Substitutions in a nanobody against a gamma-butyrobetaine hydroxylase-like domain

An exposed β-strand surface poses a mixed chemical problem. Its backbone offers hydrogen bonds that demand precise alignment, while its side chains place hydrocarbon next to charge, and a binder has to accommodate both. The surface studied here belonged to a gamma-butyrobetaine hydroxylase-like N-terminal domain-containing protein from Hyphomicrobiales, and the binder was a 125-residue nanobody. All structures and binding outcomes below were computed by a structure prediction model, and none was measured.

Target sequence: MGLQPQSTVDGPLFDANDAPEEIVVARGGRDFRMSWTDGSKAETGAEQLRLRCRCAWCTRARADGEFPNAFEDVAIVAIEPFGAHAAHIRFSDGHDRGIFPWTYLRGIATGAAEAAVRPRG

Starting nanobody: QVQLVESGGGVVQTGDSLMLSCTVSGHTSSSFRMGWFRQTPRKQREFVAAISGSKGFRIYGNSVKGRFTVSRDNAKNMVYLRMNSLKPEDTAVYFCAVTQNKGQITVSAALIDYWGQGTQVTVSS

Predicted structure:
Amino acid sequence: MGLQPQSTVDGPLFDANDAPEEIVVARGGRDFRMSWTDGSKAETGAEQLRLRCRCAWCTRARADGEFPNAFEDVAIVAIEPFGAHAAHIRFSDGHDRGIFPWTYLRGIATGAAEAAVRPRG
Amino acid sequence: QVQLVESGGGVVQTGDSLMLSCTVSGHTSSSFRMGWFRQTPRKQREFVAAISGSKGFRIYGNSVKGRFTVSRDNAKNMVYLRMNSLKPEDTAVYFCAVTQNKGQITVSAALIDYWGQGTQVTVSS
Repeated sequence: MGLQPQSTVDGPLFDANDAPEEIVVARGGRDFRMSWTDGSKAETGAEQLRLRCRCAWCTRARADGEFPNAFEDVAIVAIEPFGAHAAHIRFSDGHDRGIFPWTYLRGIATGAAEAAVRPRG
Repeated sequence: QVQLVESGGGVVQTGDSLMLSCTVSGHTSSSFRMGWFRQTPRKQREFVAAISGSKGFRIYGNSVKGRFTVSRDNAKNMVYLRMNSLKPEDTAVYFCAVTQNKGQITVSAALIDYWGQGTQVTVSS
């Protein structure tokens, strides 16, 4: 079971581990936007989340060279807080092992996590 | 044996506000989640809004963002949908929806365990 939330020590400057106060889904769950009480916002697509899932199954598939480079029309179908610092996200392709720390979700939406899932030679 | 009772529907004018309520009764687990969907005659049920259990973060469909607010009264097992700035395209039957297993907030109608009978909201132009 690949339930390893990314736990990081927060700096004192902002509360990056908090769940957003509001989430908006669009296009049947293919788009995903988050808003926090400090006014910050982050937005990304379900495919971008699916491509960046860090569960044990996805990690193994990447190590074996078998992880897909696209998830056509994938959508978020369910979301729930997982502990204080992460979301459990279920996708329309049946993948339900996605645990995404809120800091990781912000990183995906702002491009800070791009290198982890960029196509590689 | 879960029963869902919606109330508050009716006929209003463009620009008006309306509040829907839903009460859950019967045998429920502490992990149940409540939300709102809506349906017009030619479409599948569309996700409108839901609220997570104990922490209260809210999820909205894009078509209602900024106009609708979902809230919850845990002591009464009620969820509310405040609808402001109503438009003719908000005309629909509004359904309260519950999932019990695993405690997940569901934005897909296919994953809902229990539905209310629905309440009609009609917005005149």

Residues were numbered sequentially along each chain, without an antibody numbering scheme. In the starting model, nanobody CDR2 and the adjoining framework paired with the target backbone from E21 to V25, while CDR3 paired with target V77 and I79. Each mutant was built on, and compared with, the best design so far, called the incumbent. All substitutions were in the nanobody.

I59Y, in CDR2, scored far below the starting design. The isoleucine had packed against target I23 and I79, bridging two strands, whereas the tyrosine mutant could not be placed with confidence. A large ring tipped with a hydroxyl probably fitted this hydrophobic spot poorly.

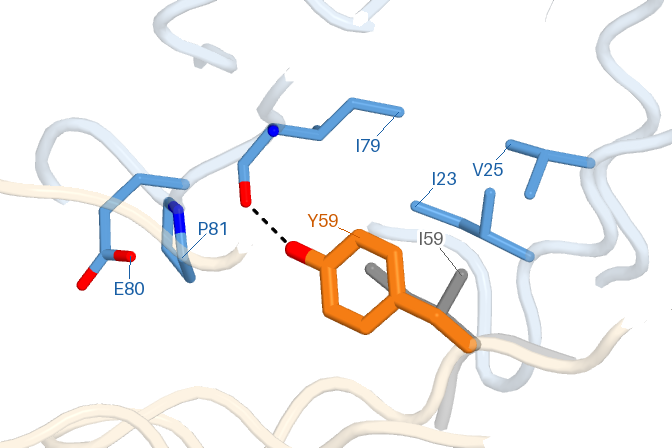
I59Y beside target I23, V25 and I79, with the old side chain gray, the new one orange and target residues blue. The close-ups each come from a single predicted structure, whose polar contacts are dashed; the text follows the consensus of the predictions, so the two can differ.

R33H, in CDR1, underperformed in silico. The arginine had lain against target E80 and formed a salt bridge with it. Histidine, shorter and mostly uncharged, held no lasting contact, which suggested that reach and positive charge mattered here. Nanobody Q104 also lost its hydrogen bond to target H88.

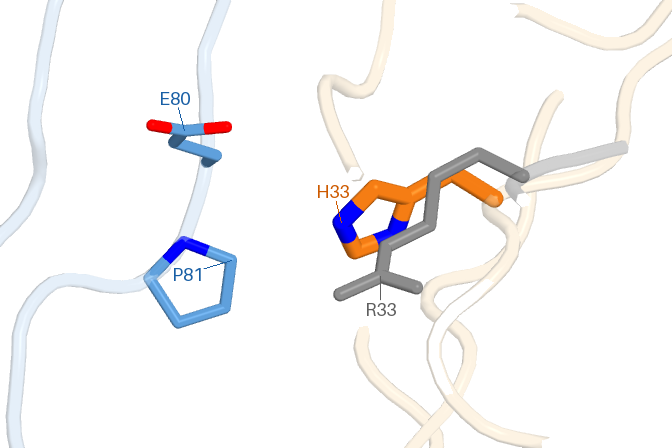
R33H with target E80 and P81.

S108F, in CDR3, was less likely to bind, by the model. Serine and phenylalanine both rested on target V77, so the ring found no new partner. Elsewhere, nanobody V107 gained target V25, while F57 and R58 let go of target E21. These shifts did not clearly explain the decline.

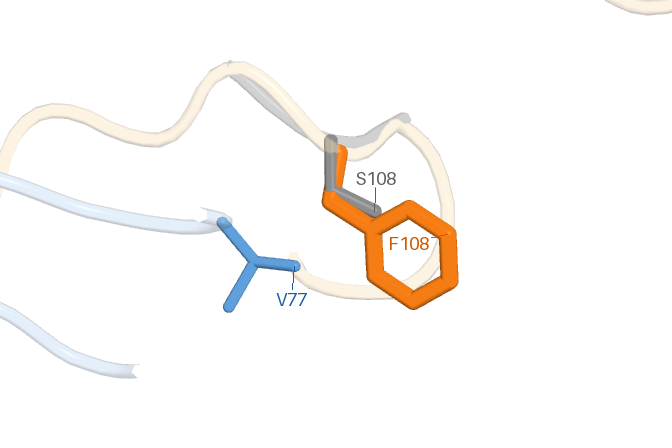
S108F next to target V77.

For I59E+L111Y, the predicted effect was strongly negative. Nanobody I59 had covered target I23 and I79, and L111 in CDR3 had touched target V77, but the mutant gave no reliable binding geometry. Burying a carboxylate between isoleucines would be costly, although the two substitutions could not be judged separately.

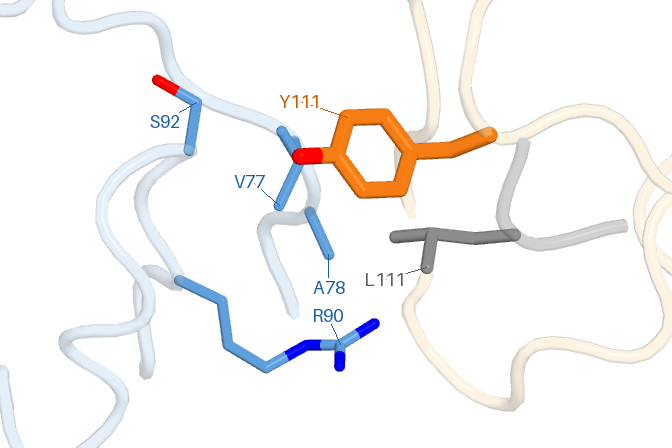
L111Y with target V77, A78, R90 and S92.

S52D, in CDR2, was expected to reduce affinity. Aspartate kept the serine's contact with target P81, but the salt bridge from nanobody R33 to target E80 disappeared, along with contacts to target E21. The added negative charge may have repelled E80 or competed for the arginine.

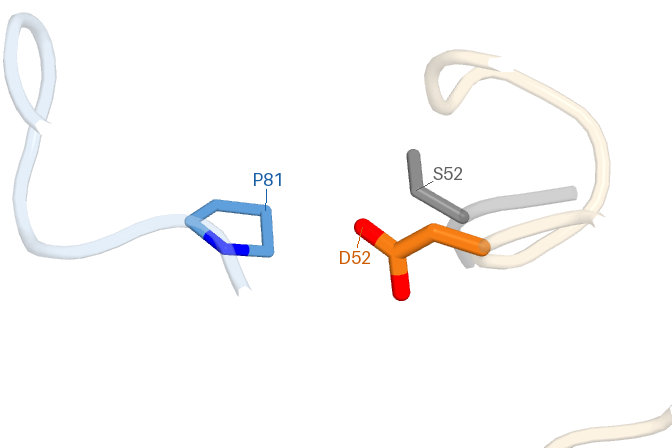
S52D beside target P81.

I59L scored level with the incumbent and was not kept. Leucine retained target I23 but lost I79, while nanobody F57 picked up target E80 and Q104 packed against target H88. Together with the tyrosine result, this suggested that position 59 suited a medium-sized aliphatic residue, with some freedom in its branching.

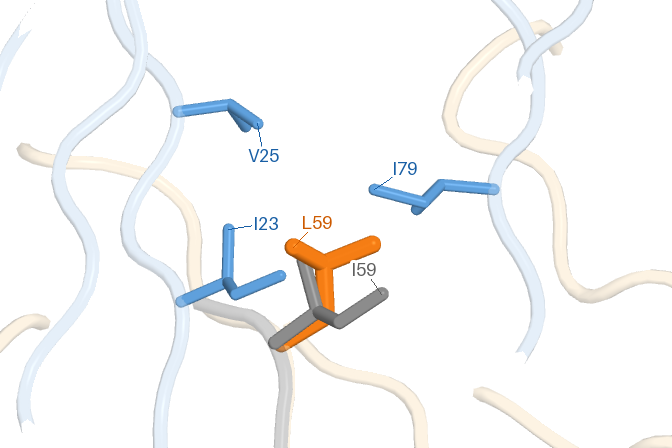
I59L with target I23, V25 and I79.

G103P+I105L, in CDR3, outperformed the starting design in silico and became the incumbent. Position 103 still only grazed target E80, and position 105 kept its backbone hydrogen bonds to target I79 and E80. The differences lay elsewhere: nanobody F57, V107 and L111 gained target A19, V25 and R90, respectively, while the contacts with target E21 were lost. Proline may have stiffened the loop, or leucine may have settled it differently, but neither was tested alone.

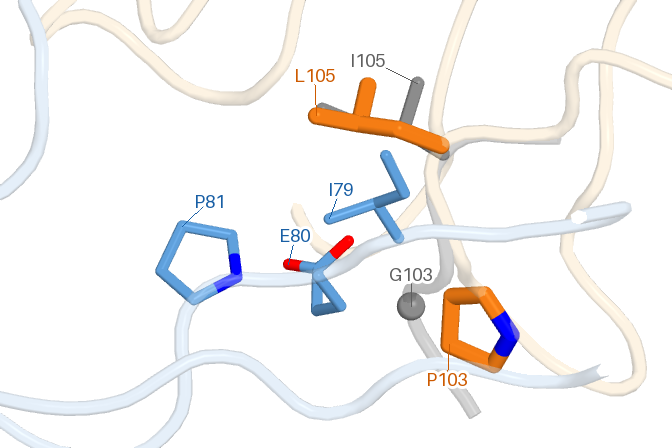
G103P+I105L alongside target I79, E80 and P81.

G56D, in CDR2, scored below the new incumbent. Neither residue made a sustained contact with the target, yet nanobody F57 lost target A19 and L111 lost target R90. The cause was unclear, though the turn may have needed backbone angles that glycine adopts most easily.

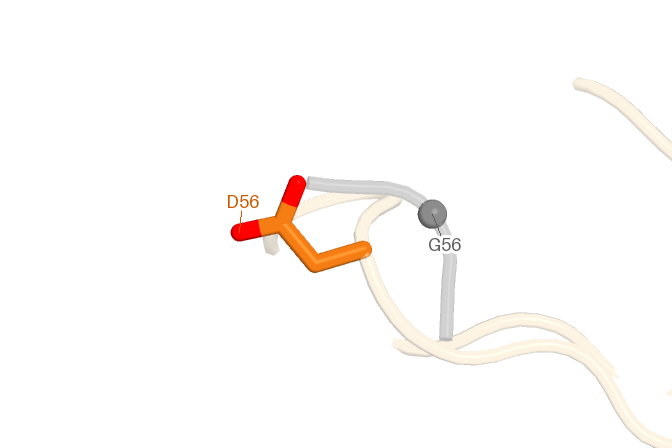
G56D, with no target residue near enough to be drawn.

R58M, also in CDR2, had a neutral predicted effect and was set aside. The arginine's backbone had hydrogen-bonded to target I23, whereas methionine only brushed E22 and I23. The contacts with target A19 and R90 vanished here too without a penalty, so their loss alone was unlikely to explain the G56D result.

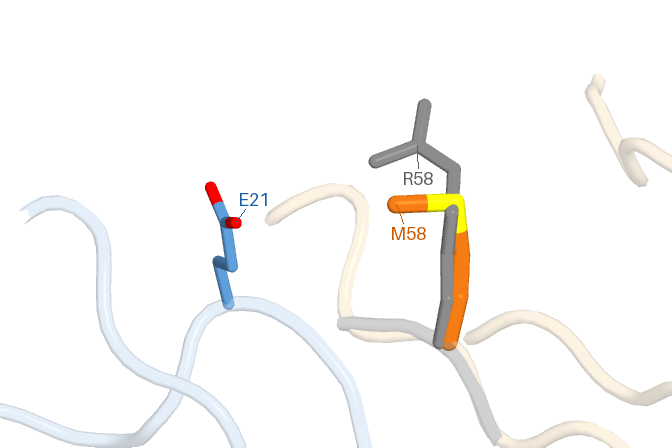
R58M near target E21.

V107P+S108E, in CDR3, was far less likely to bind, by the model. Both original residues had packed on target V77 and bonded to its backbone, and the valine had also touched V25. The proline merely skimmed target G28 and G29, the glutamate scarcely met V77, and nanobody I59 lost target I79. Proline lacks an amide hydrogen and plausibly disrupted the strand pairing, but the glutamate may have shared responsibility.

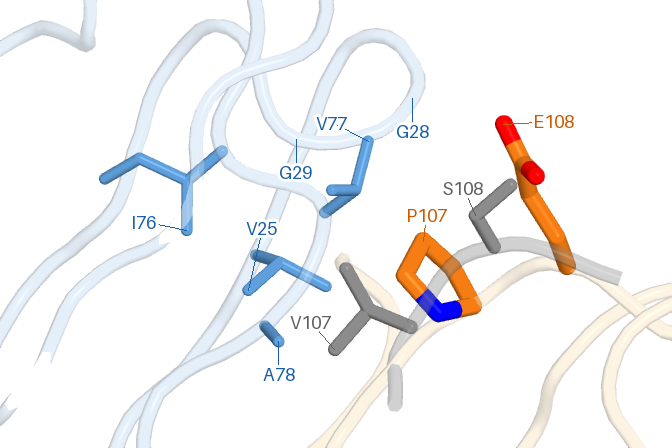
V107P+S108E with target V25, G28, G29, I76, V77 and A78.

T106A, in CDR3, was expected to enhance affinity, and it joined G103P+I105L in the incumbent. Threonine and alanine each made only glancing contact with target V77 and A78, so the contacts did not account for the gain. A smaller side chain may have eased the fit between the paired positions 105 and 107.

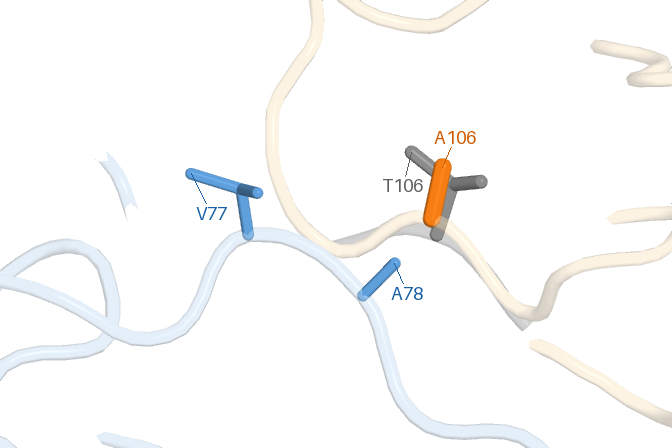
T106A beside target V77 and A78.

S52L+G56D underperformed badly in silico. In this incumbent the serine had no persistent contact, and leucine now pressed on target E80 and P81, while position 56 stayed away from the target. Nanobody L105 lost its backbone hydrogen bond to E80, although Q104 gained one. The leucine may have crowded E80, but G56D had already been unfavorable alone, so its share was uncertain.

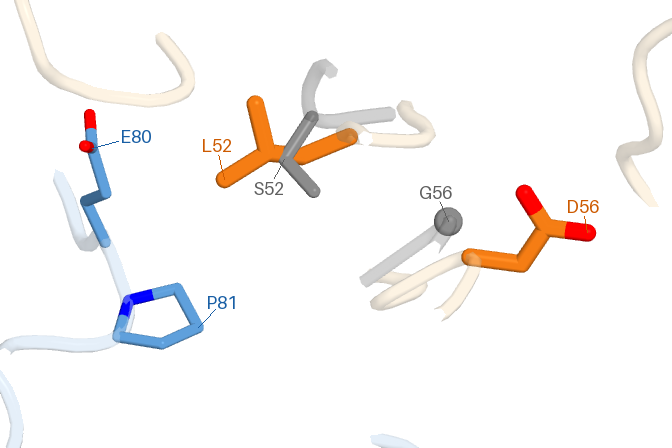
S52L+G56D with target E80 and P81.

L105M left predicted affinity essentially unchanged, and leucine stayed. Methionine preserved the backbone hydrogen bonds to target I79 and E80 and also reached P81, while nanobody P103 settled against E80. The extra packing brought no benefit, consistent with this position working mainly through its backbone.

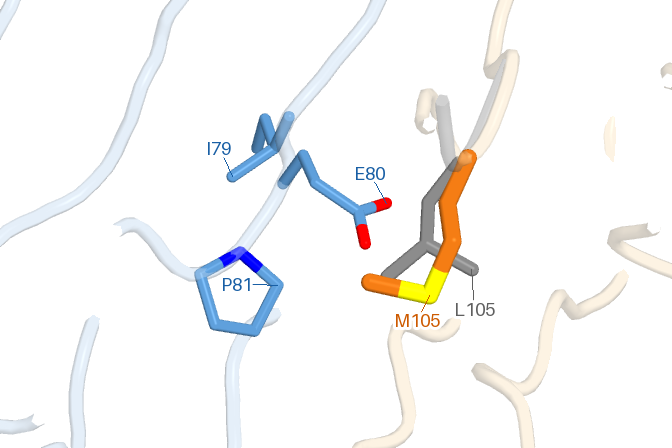
L105M next to target I79, E80 and P81.

R33H, tried again on the current incumbent, had a strongly negative predicted effect. The salt bridge to target E80 gave way to a marginal touch, and nanobody L105 lost its hydrogen bond to the same glutamate. The arginine may therefore have helped hold E80 in position for CDR3.

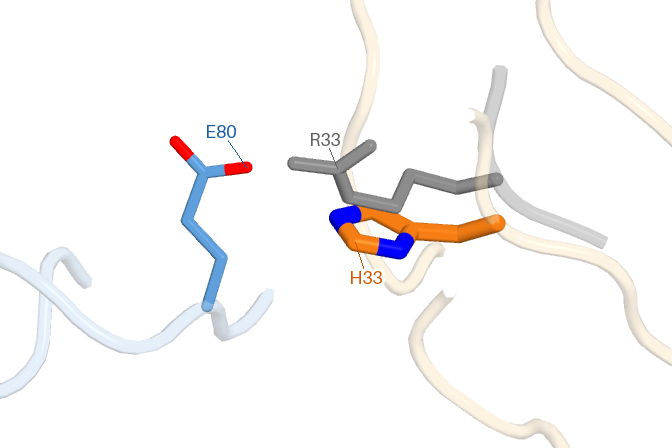
R33H beside target E80.

K102I, in CDR3, tied with the incumbent in silico and was not adopted. The lysine had formed a salt bridge with target D96 while sitting close to the like charge of target R90. Isoleucine gave up both and packed on R90, and nanobody Q104 gained contacts with target I79 and H88. The lost attraction was perhaps offset by less repulsion and more packing.

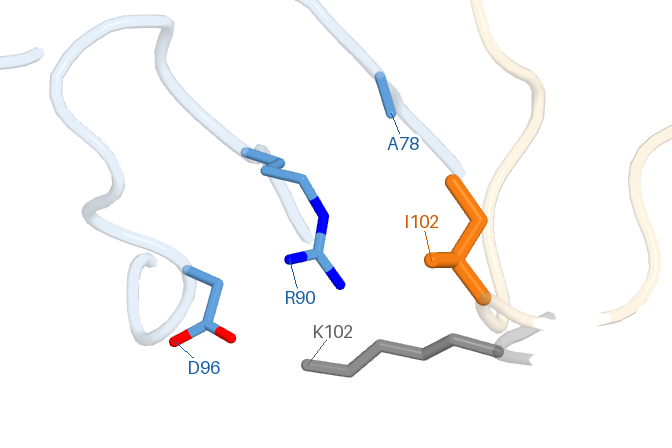
K102I with target A78, R90 and D96.

R33Y+F57L scored below the incumbent. Tyrosine made no stable contact in place of the salt bridge to target E80, and nanobody L105 again lost its bond to that residue. In CDR2, leucine kept the phenylalanine's contacts with target I23 and P81 but exchanged W102 for P20. The decline fitted the earlier arginine replacements, though F57L was not isolated.

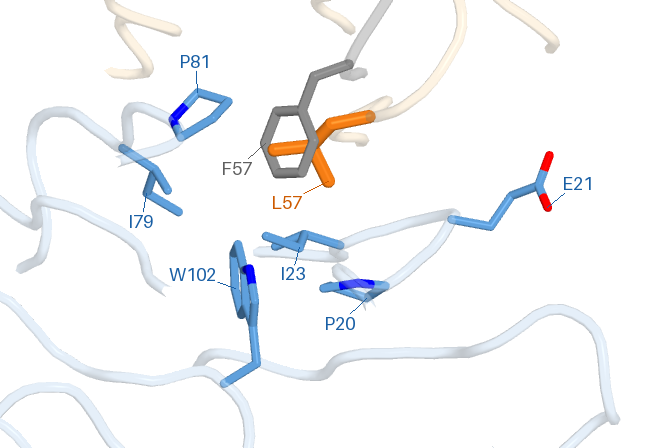
F57L among target P20, E21, I23, I79, P81 and W102.

The best design overall was G103P+I105L+T106A, which scored far above the starting nanobody and had a confidently predicted interface.

Final nanobody: QVQLVESGGGVVQTGDSLMLSCTVSGHTSSSFRMGWFRQTPRKQREFVAAISGSKGFRIYGNSVKGRFTVSRDNAKNMVYLRMNSLKPEDTAVYFCAVTQNKPQLAVSAALIDYWGQGTQVTVSS

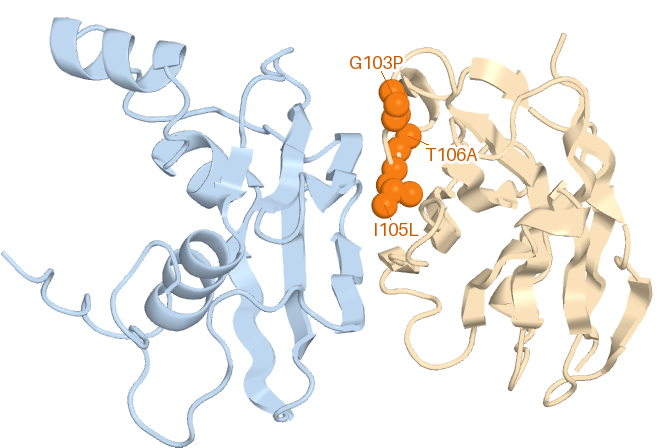
The final complex, with the target pale blue, the nanobody pale orange and the side chains that differ from the start as orange spheres.

The predictions favored a binder that paired with two target strands: nanobody Y60 and N62 along target I23 to V25, and L105, V107 and S108 along target V77 to I79. Between these, nanobody position 59 suited isoleucine or leucine, and in the final model its isoleucine covered target I23, V25 and I79. Nanobody F57 lay on target I23, P81 and W102, while arginine was preferred at nanobody position 33 to meet target E80. In CDR3, the model favored proline at 103 together with leucine or methionine at 105, and alanine at 106. Nanobody positions 58 and 102 tolerated a nonpolar replacement.

The predictions argued against removing the arginine at nanobody position 33, placing tyrosine at 59 or phenylalanine at 108, and introducing aspartate at 52 or 56. Glutamate at 59, leucine at 52 and proline at 107 were also suspect, though each was seen only with a second substitution. Added side-chain contact did not in itself improve predicted binding, and both gains came from CDR3 changes that left its backbone pairing intact.